User: The target is a MarR family DNA-binding transcriptional regulator from Jiangella, or possibly one domain of it.

Target sequence: MNPPPDPLVAAIRTTIRLARLAQQVCDDGGLTLPQYRGLSILVDDRRRAHEIATYTSTSRPAIASLTSGLERMGLIERTTAETDRRGVYYTATEKGRQVVAEIDATMAAKFTKVLGENTALLHPLASDQIEAALDAQLAHDFGPE

Starting binder: GLDVEKYREQARKYMKEALREAKDEREALRIFYNDLADLFADIGRQAEKQGIDASELMNRLDDEFKAAARRFFKENFDQ

Modelled complex:
Amino acid sequence: MNPPPDPLVAAIRTTIRLARLAQQVCDDGGLTLPQYRGLSILVDDRRRAHEIATYTSTSRPAIASLTSGLERMGLIERTTAETDRRGVYYTATEKGRQVVAEIDATMAAKFTKVLGENTALLHPLASDQIEAALDAQLAHDFGPE
Amino acid sequence: GLDVEKYREQARKYMKEALREAKDEREALRIFYNDLADLFADIGRQAEKQGIDASELMNRLDDEFKAAARRFFKENFDQ
């Protein structure tokens, strides 16, 4: 009998499988996972292209395709700040907000169906400490090295 | 088509602006790389309007601008 895997490694492998499930929901809803992720942060606040790229782990050239695709679908729009040209921001349109809400609801329903009572095991992941650690890692990885 | 020299001029302008704003080379590169992401979003939008696939061009420009910025900031912060 082989020894069981490290519980942390097993949990990480499970999160990868859950991410694939989420990707399928996004695809069925008409968005790639990076498009959904980029759109979701624009629902809450306006962002510049580089902020979207950092959050979605999207290369500088690839951010062009992501933002133009979302714009073509009418899900995001550009706004400008009066004080400098670097103040070009993106925000979600009303249609974009509705698409995110629909995908969120579909994800929640799908994960509840698949996991049943085990869905509650995911709730601790909604943690300010976890989010702060991930943000710090993104700042390190996206740095100028 | 796309006006590639215009994008080179804009990148050079961003380098000069980052040099003025930053306290050191690391910060200057960070500021510049953020401006590049915004520039590439604009390039993508212009390419979309013209029906052009600019992905290979943007990959080459990203490499070109990163190399140019590293040389520019190293020279100016080592002085």

How does this 79-residue minibinder sit?

Advisor: Its second and third helices cover an arginine-rich patch. Binder Asp38 forms a salt bridge with target Arg48 and hydrogen bonds to the backbone of target Ala49 and His50. Binder Tyr33, Leu36, Phe40 and Asp62 surround target Arg60, while the first helix reaches target Arg86.

All structures and binding effects here are computed, not measured in a laboratory. Each trial mutates the binder and is compared with the parent, the best design so far.

User: Binder Glu48 packs against target Arg72 and forms a salt bridge with it. Does mutating glutamate 48 to aspartate sacrifice binding strength?

Advisor: No, predicted strength is preserved. The shorter acid loses the packing but keeps the bridge, which may suffice. The parent stays.

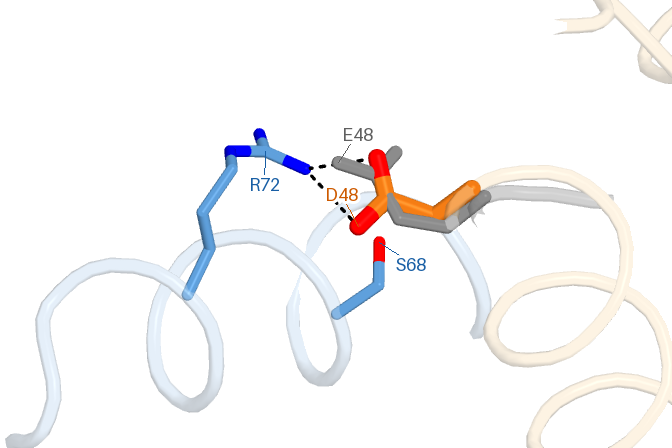
Glutamate 48 to aspartate near target Ser68 and Arg72, with the old side chain gray, the new one orange and target residues blue. These views use one predicted model apiece and draw its polar contacts as dashes; the text follows the consensus of the predictions, so the two can differ.

User: Binder Arg70 only grazes target Glu145. Tell me whether arginine 70 to tyrosine affects binding.

Advisor: It doesn't appear to, in the prediction. The tyrosine finds no lasting contact, and the arginine probably contributes little. The parent stays.

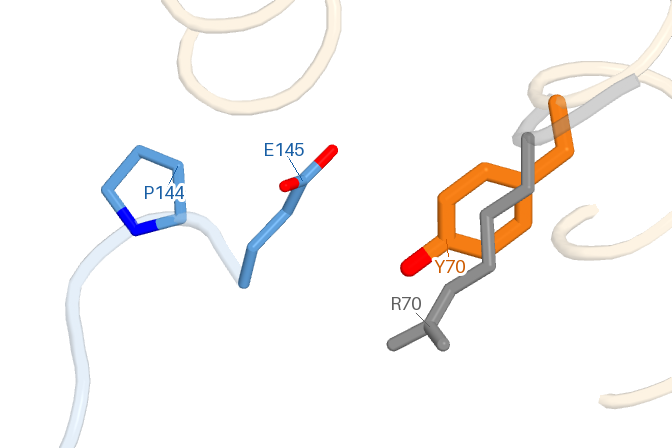
Arginine 70 to tyrosine, with target Pro144 and Glu145.

User: Back at the bridge to target Arg72, is the glutamate 48 to glutamine variant a weaker or stronger partner?

Advisor: Apparently neither, as modelled, so it is dropped. The neutral amide still rests against Arg72 without a salt bridge, suggesting that the charge is dispensable.

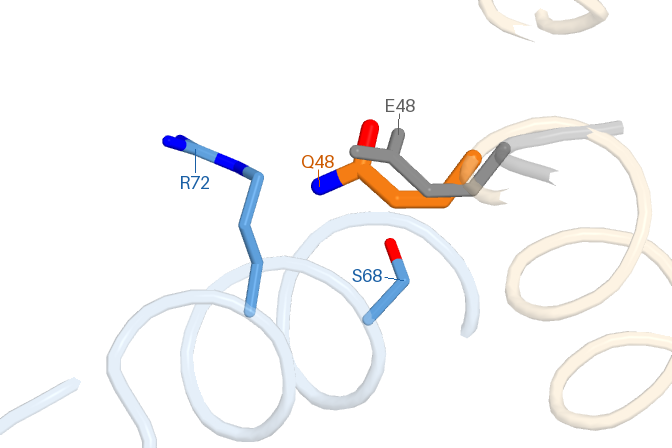
Glutamate 48 to glutamine, with target Ser68 and Arg72.

User: Binder Ala37 touches target His50, while binder Asp62 bridges to target Arg60 and packs against it and Pro61. How would binding shift with alanine 37 to methionine plus aspartate 62 to phenylalanine?

Advisor: It is predicted to weaken, so the parent stays. The methionine reaches target Ala49, His50, Arg60 and Ile63. The phenylalanine touches Arg60 without a bridge, and binder Tyr33 and Leu36 lose that arginine. Added bulk may disturb the fit, but either mutation could be responsible.

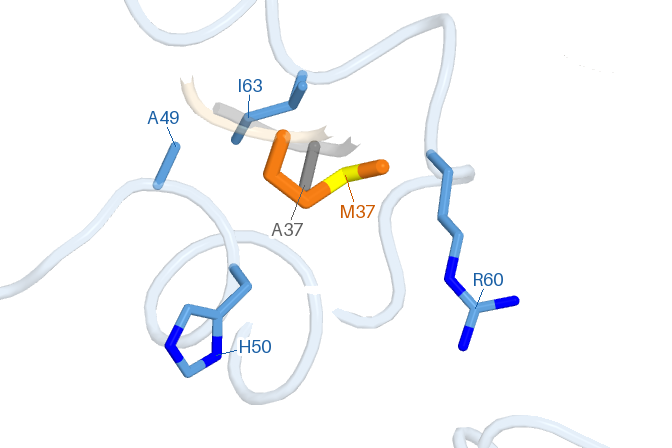
Alanine 37 to methionine, with target Ala49, His50, Arg60 and Ile63.

User: Take that same aspartate, against target Arg60 and Pro61. Does the binder bind better with aspartate 62 to tryptophan alone?

Advisor: No, the prediction is about the same, and the parent stays. The ring lies against both residues. The bridge goes, but binder Asn34 and the backbone of binder Tyr33 gain hydrogen bonds to Arg60, perhaps compensating.

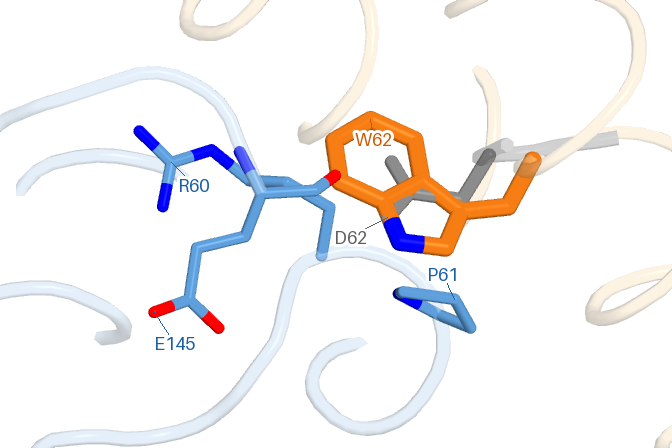
Aspartate 62 to tryptophan, with target Arg60, Pro61 and Glu145.

User: Binder Ala41 brushes target Ala49, Ala64, Thr67 and Tyr90. Does alanine 41 to isoleucine sacrifice strength?

Advisor: No, computed strength holds, without earning the mutation a place. Isoleucine packs against Ala49 and Tyr90, but binder Asp38 loses its hydrogen bond to the Ala49 backbone, so gains and losses may cancel.

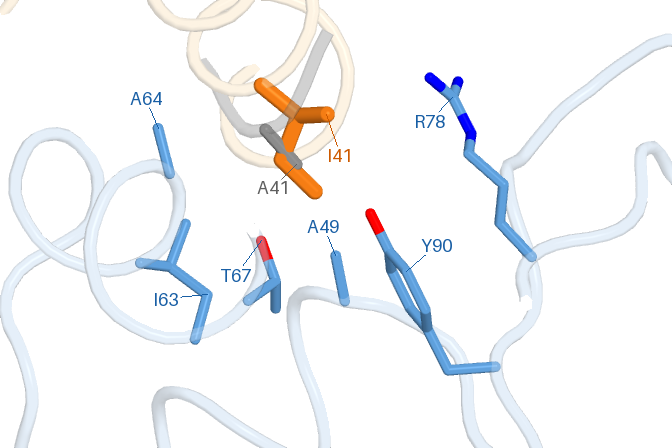
Alanine 41 to isoleucine, with target Ala49, Ile63, Ala64, Thr67, Arg78 and Tyr90.

User: In the first helix, binder Glu17 forms a salt bridge with target Arg86. Tell me whether glutamate 17 to isoleucine affects binding.

Advisor: The prediction suggests not. Isoleucine hardly reaches Arg86, so this bridge seems expendable. The parent stays.

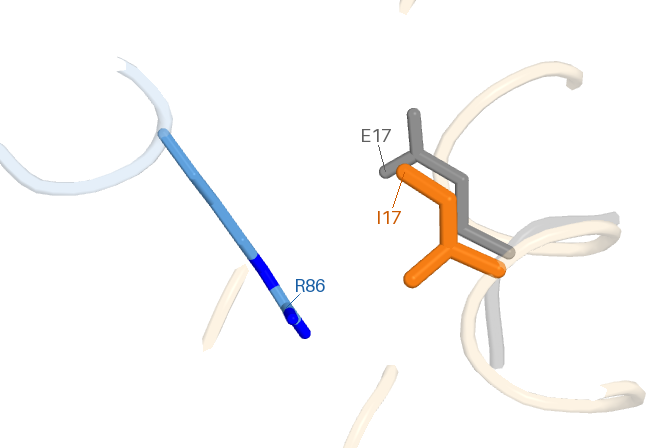
Glutamate 17 to isoleucine, with target Arg86.

User: Binder Glu21 also bridges to target Arg86. Is the glutamate 21 to leucine variant a weaker or stronger partner?

Advisor: Neither, by prediction, and it is set aside. Leucine makes no persistent contact. Other binder acids nearby may be enough for Arg86.

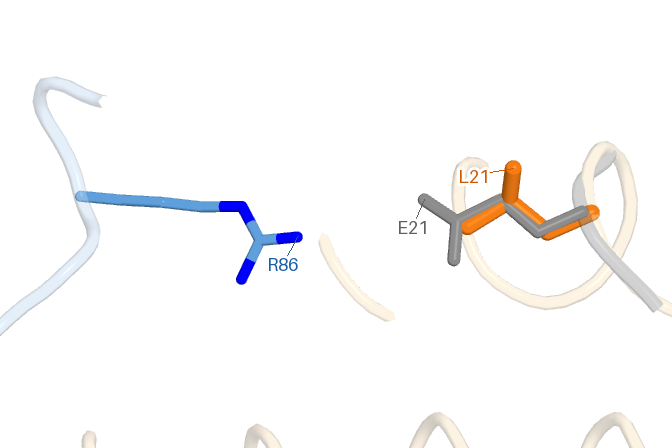
Glutamate 21 to leucine, with target Arg86.

User: Binder Asn34 packs against and hydrogen bonds to target His50, and binder Glu48 pairs with target Arg72. How would binding shift with asparagine 34 to aspartate plus glutamate 48 to aspartate?

Advisor: It is not expected to shift, so the parent stays. Binder Asp48 keeps the bridge, and binder Asp34 touches His50 without the hydrogen bond, which therefore looks optional.

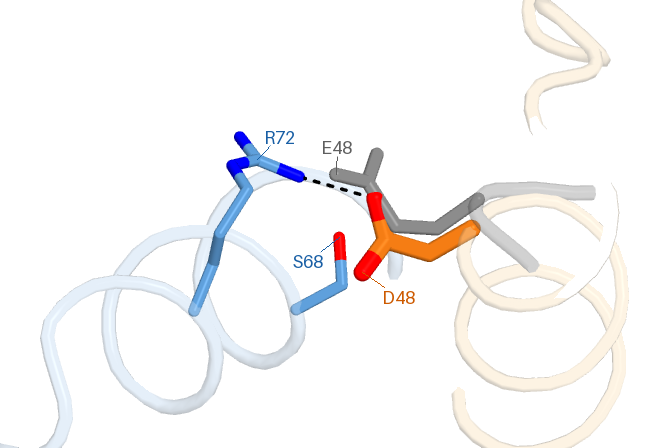
Glutamate 48 to aspartate, with target Ser68 and Arg72.

User: Binder Arg26 skims target Pro144, and binder Asp62 pairs with target Arg60. Does the binder bind better with arginine 26 to asparagine plus aspartate 62 to glycine?

Advisor: No, it is predicted to be far worse, with no reliable placement on the target. Glycine removes the bridge and may loosen the third helix, but the two effects cannot be separated. Both mutations are dropped.

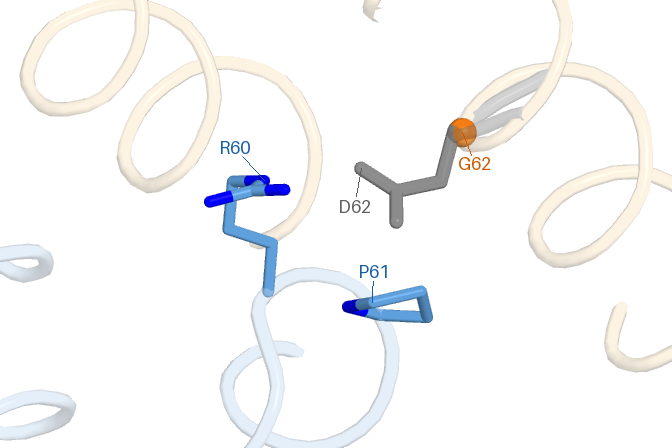
Aspartate 62 to glycine, laid onto the parent's pose, with target Arg60 and Pro61.

User: Binder Leu36, in the second helix, lies against target Arg60. Does leucine 36 to glutamine sacrifice strength?

Advisor: No, modelled strength is preserved. Glutamine also packs against the arginine, so a polar side chain seems acceptable here. The parent stays.

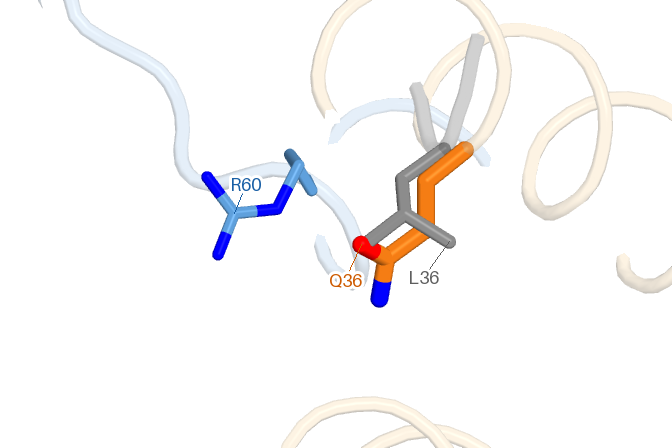
Leucine 36 to glutamine, with target Arg60.

User: Binder Asp35 bridges to target Arg48 and Arg86, and binder Asp62 to target Arg60. Tell me whether aspartate 35 to methionine plus aspartate 62 to glutamate affects binding.

Advisor: It seems to: predicted binding weakens sharply, and the pair is dropped. The binder's position becomes too uncertain to read contacts. Losing one acid or lengthening the other could be the cause.

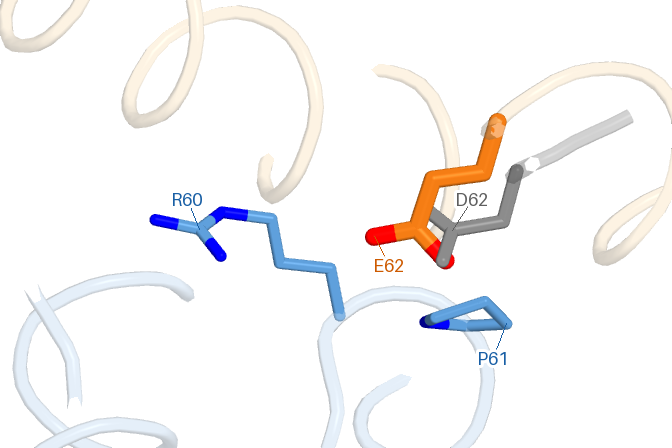
Aspartate 62 to glutamate, with target Arg60 and Pro61.

User: Binder Arg30 rests on target Pro144, and binder Arg70 grazes target Glu145. Is a variant with arginine 30 to histidine plus arginine 70 to leucine a weaker or stronger partner?

Advisor: Apparently neither, as computed. The histidine only brushes target Phe142, and the leucine makes no stable contact, suggesting that neither arginine is essential. The parent stays.

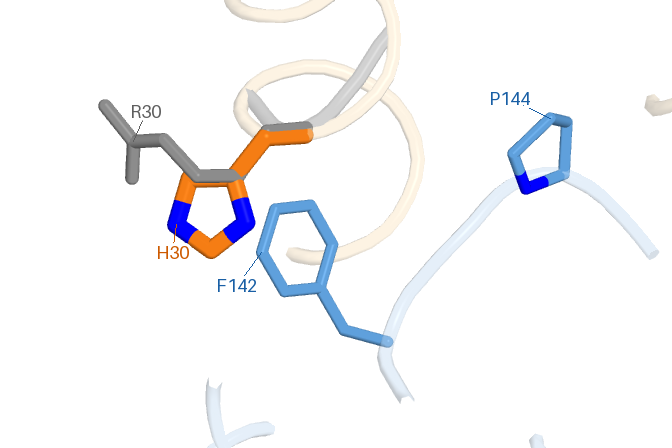
Arginine 30 to histidine, with target Phe142 and Pro144.

User: Binder Leu29 packs against target Pro144, and binder Ala37 against target His50. How would binding shift with leucine 29 to histidine plus alanine 37 to glutamine?

Advisor: It would likely weaken greatly, and the prediction offers no trustworthy arrangement. Histidine may spoil a hydrophobic contact, or glutamine may crowd the alanine's space. Neither is carried forward.

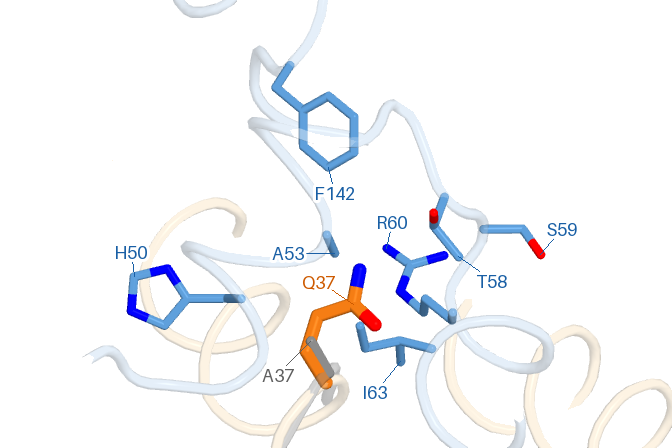
Alanine 37 to glutamine, with target His50, Arg60, Ile63 and neighbors.

User: Binder Lys13 has no regular target contact, while binder Glu17 pairs with target Arg86. Does the binder bind better with lysine 13 to leucine plus glutamate 17 to serine?

Advisor: No, about the same is predicted, so the parent stays. The leucine remains out of contact, and the serine hydrogen bonds to Arg86. Again, the charge at binder position 17 seems unnecessary.

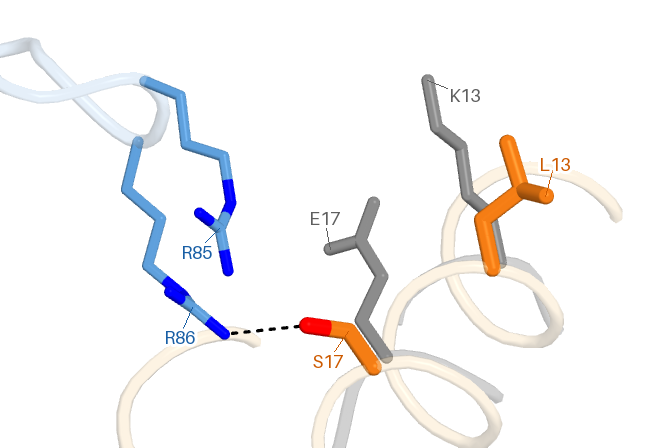
Glutamate 17 to serine and lysine 13 to leucine, with target Arg85 and Arg86.

User: Binder Ala18 just reaches target Arg86, and binder Arg30 rests on target Pro144. Does alanine 18 to tyrosine plus arginine 30 to isoleucine sacrifice strength?

Advisor: Yes, predicted strength falls, and both are dropped. Isoleucine keeps the Pro144 contact, while tyrosine finds no steady partner. Binder Asp35 stops packing against Arg86, but that also happens in neutral trials, so the contacts leave this loss unexplained.

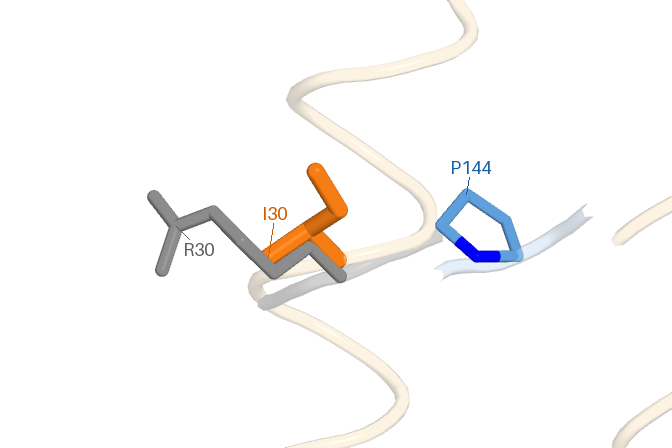
Arginine 30 to isoleucine, with target Pro144.

User: In the third helix, binder Met58 packs against target Pro61 and Ala64. Tell me whether methionine 58 to leucine affects binding.

Advisor: It seems to: predicted binding improves greatly, and this variant becomes the parent. Leucine touches only Pro61, while binder Asp38 gains packing against target Arg48 and His50 and another hydrogen bond to His50. The shorter, branched side chain may let the binder seat more snugly.

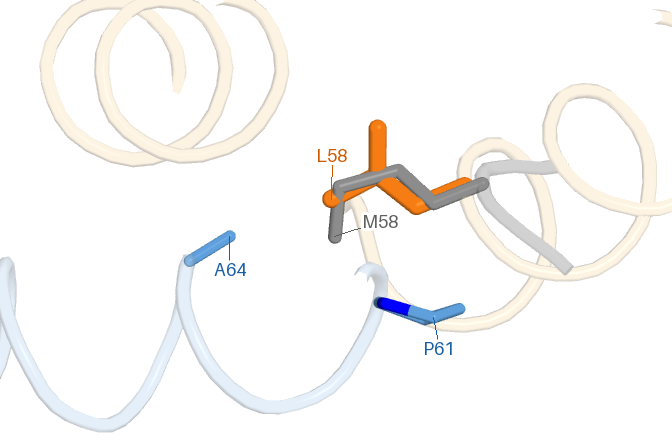
Methionine 58 to leucine, with target Pro61 and Ala64.

User: In this parent, binder Asp62 still bridges to target Arg60 and touches Pro61. Is the aspartate 62 to tyrosine variant a weaker or stronger partner?

Advisor: Much weaker, the prediction indicates, so the parent stays. Tyrosine touches both residues without the bridge. Binder Leu36 loses Arg60, and binder Asp38 loses its new packing on target Arg48 and its added hydrogen bond to target His50. Since tryptophan is tolerated in the starting design, the ring may be upsetting this parent's particular fit.

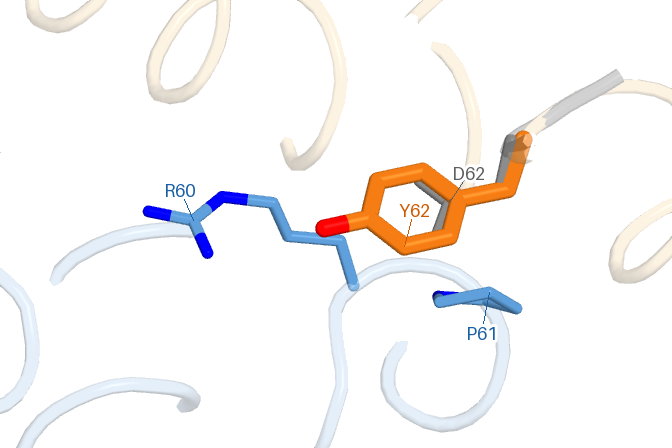
Aspartate 62 to tyrosine, with target Arg60 and Pro61.

User: Binder Leu36 lies against target Arg60. Binder Arg45 now bridges to target Glu71 but presses against the like charge of target Arg78. How would binding shift with leucine 36 to glutamine plus arginine 45 to phenylalanine?

Advisor: It is predicted to strengthen, and both mutations are kept. Glutamine packs against Arg60 and hydrogen bonds to it. Phenylalanine gives up the bridge but lies against Arg78, plausibly relieving repulsion. The glutamine alone is neutral in the starting design, but neither mutation is isolated in this parent, so the credit belongs to the pair.

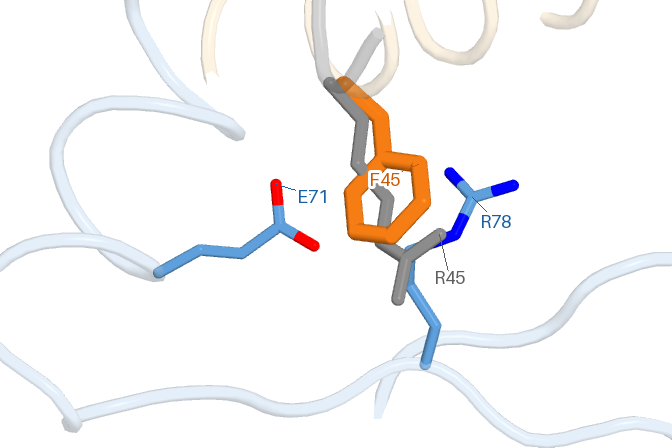
Arginine 45 to phenylalanine, with target Glu71 and Arg78.

User: Which design comes out best?

Advisor: The one combining methionine 58 to leucine, leucine 36 to glutamine and arginine 45 to phenylalanine. It is predicted to bind far better than the start, with a confidently modelled interface.

Final binder: GLDVEKYREQARKYMKEALREAKDEREALRIFYNDQADLFADIGFQAEKQGIDASELLNRLDDEFKAAARRFFKENFDQ

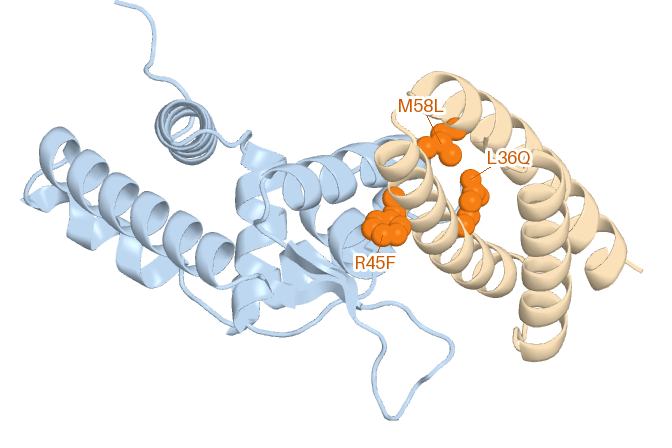
The final complex, with the target pale blue, the binder pale orange and the side chains that differ from the start as orange spheres.

User: What does this target want from a binder?

Advisor: The predictions favor acids, amides and rings fitted around its arginines. Binder Asp38 appears to anchor target Arg48, Ala49 and His50, though no trial mutates it. Binder Tyr33, Gln36, Phe40 and Asp62 enclose target Arg60, and binder Asp42 and Phe45 offer target Arg78 an acid and an uncharged ring. The target's prolines take hydrophobic partners: binder Leu29 at Pro144 and Leu58 at Pro61, the latter giving the clearest single predicted gain.

The predictions also favor keeping alanine at binder position 37 and aspartate at 35 and 62, though only tyrosine at 62 is shown to hurt on its own. Binder positions 17, 21, 48 and 70 look permissive. Avoid bulk that disturbs the fit around target His50 and Arg60, and probably a positive charge facing target Arg78. A side chain that touches more of the target does not necessarily improve predicted binding.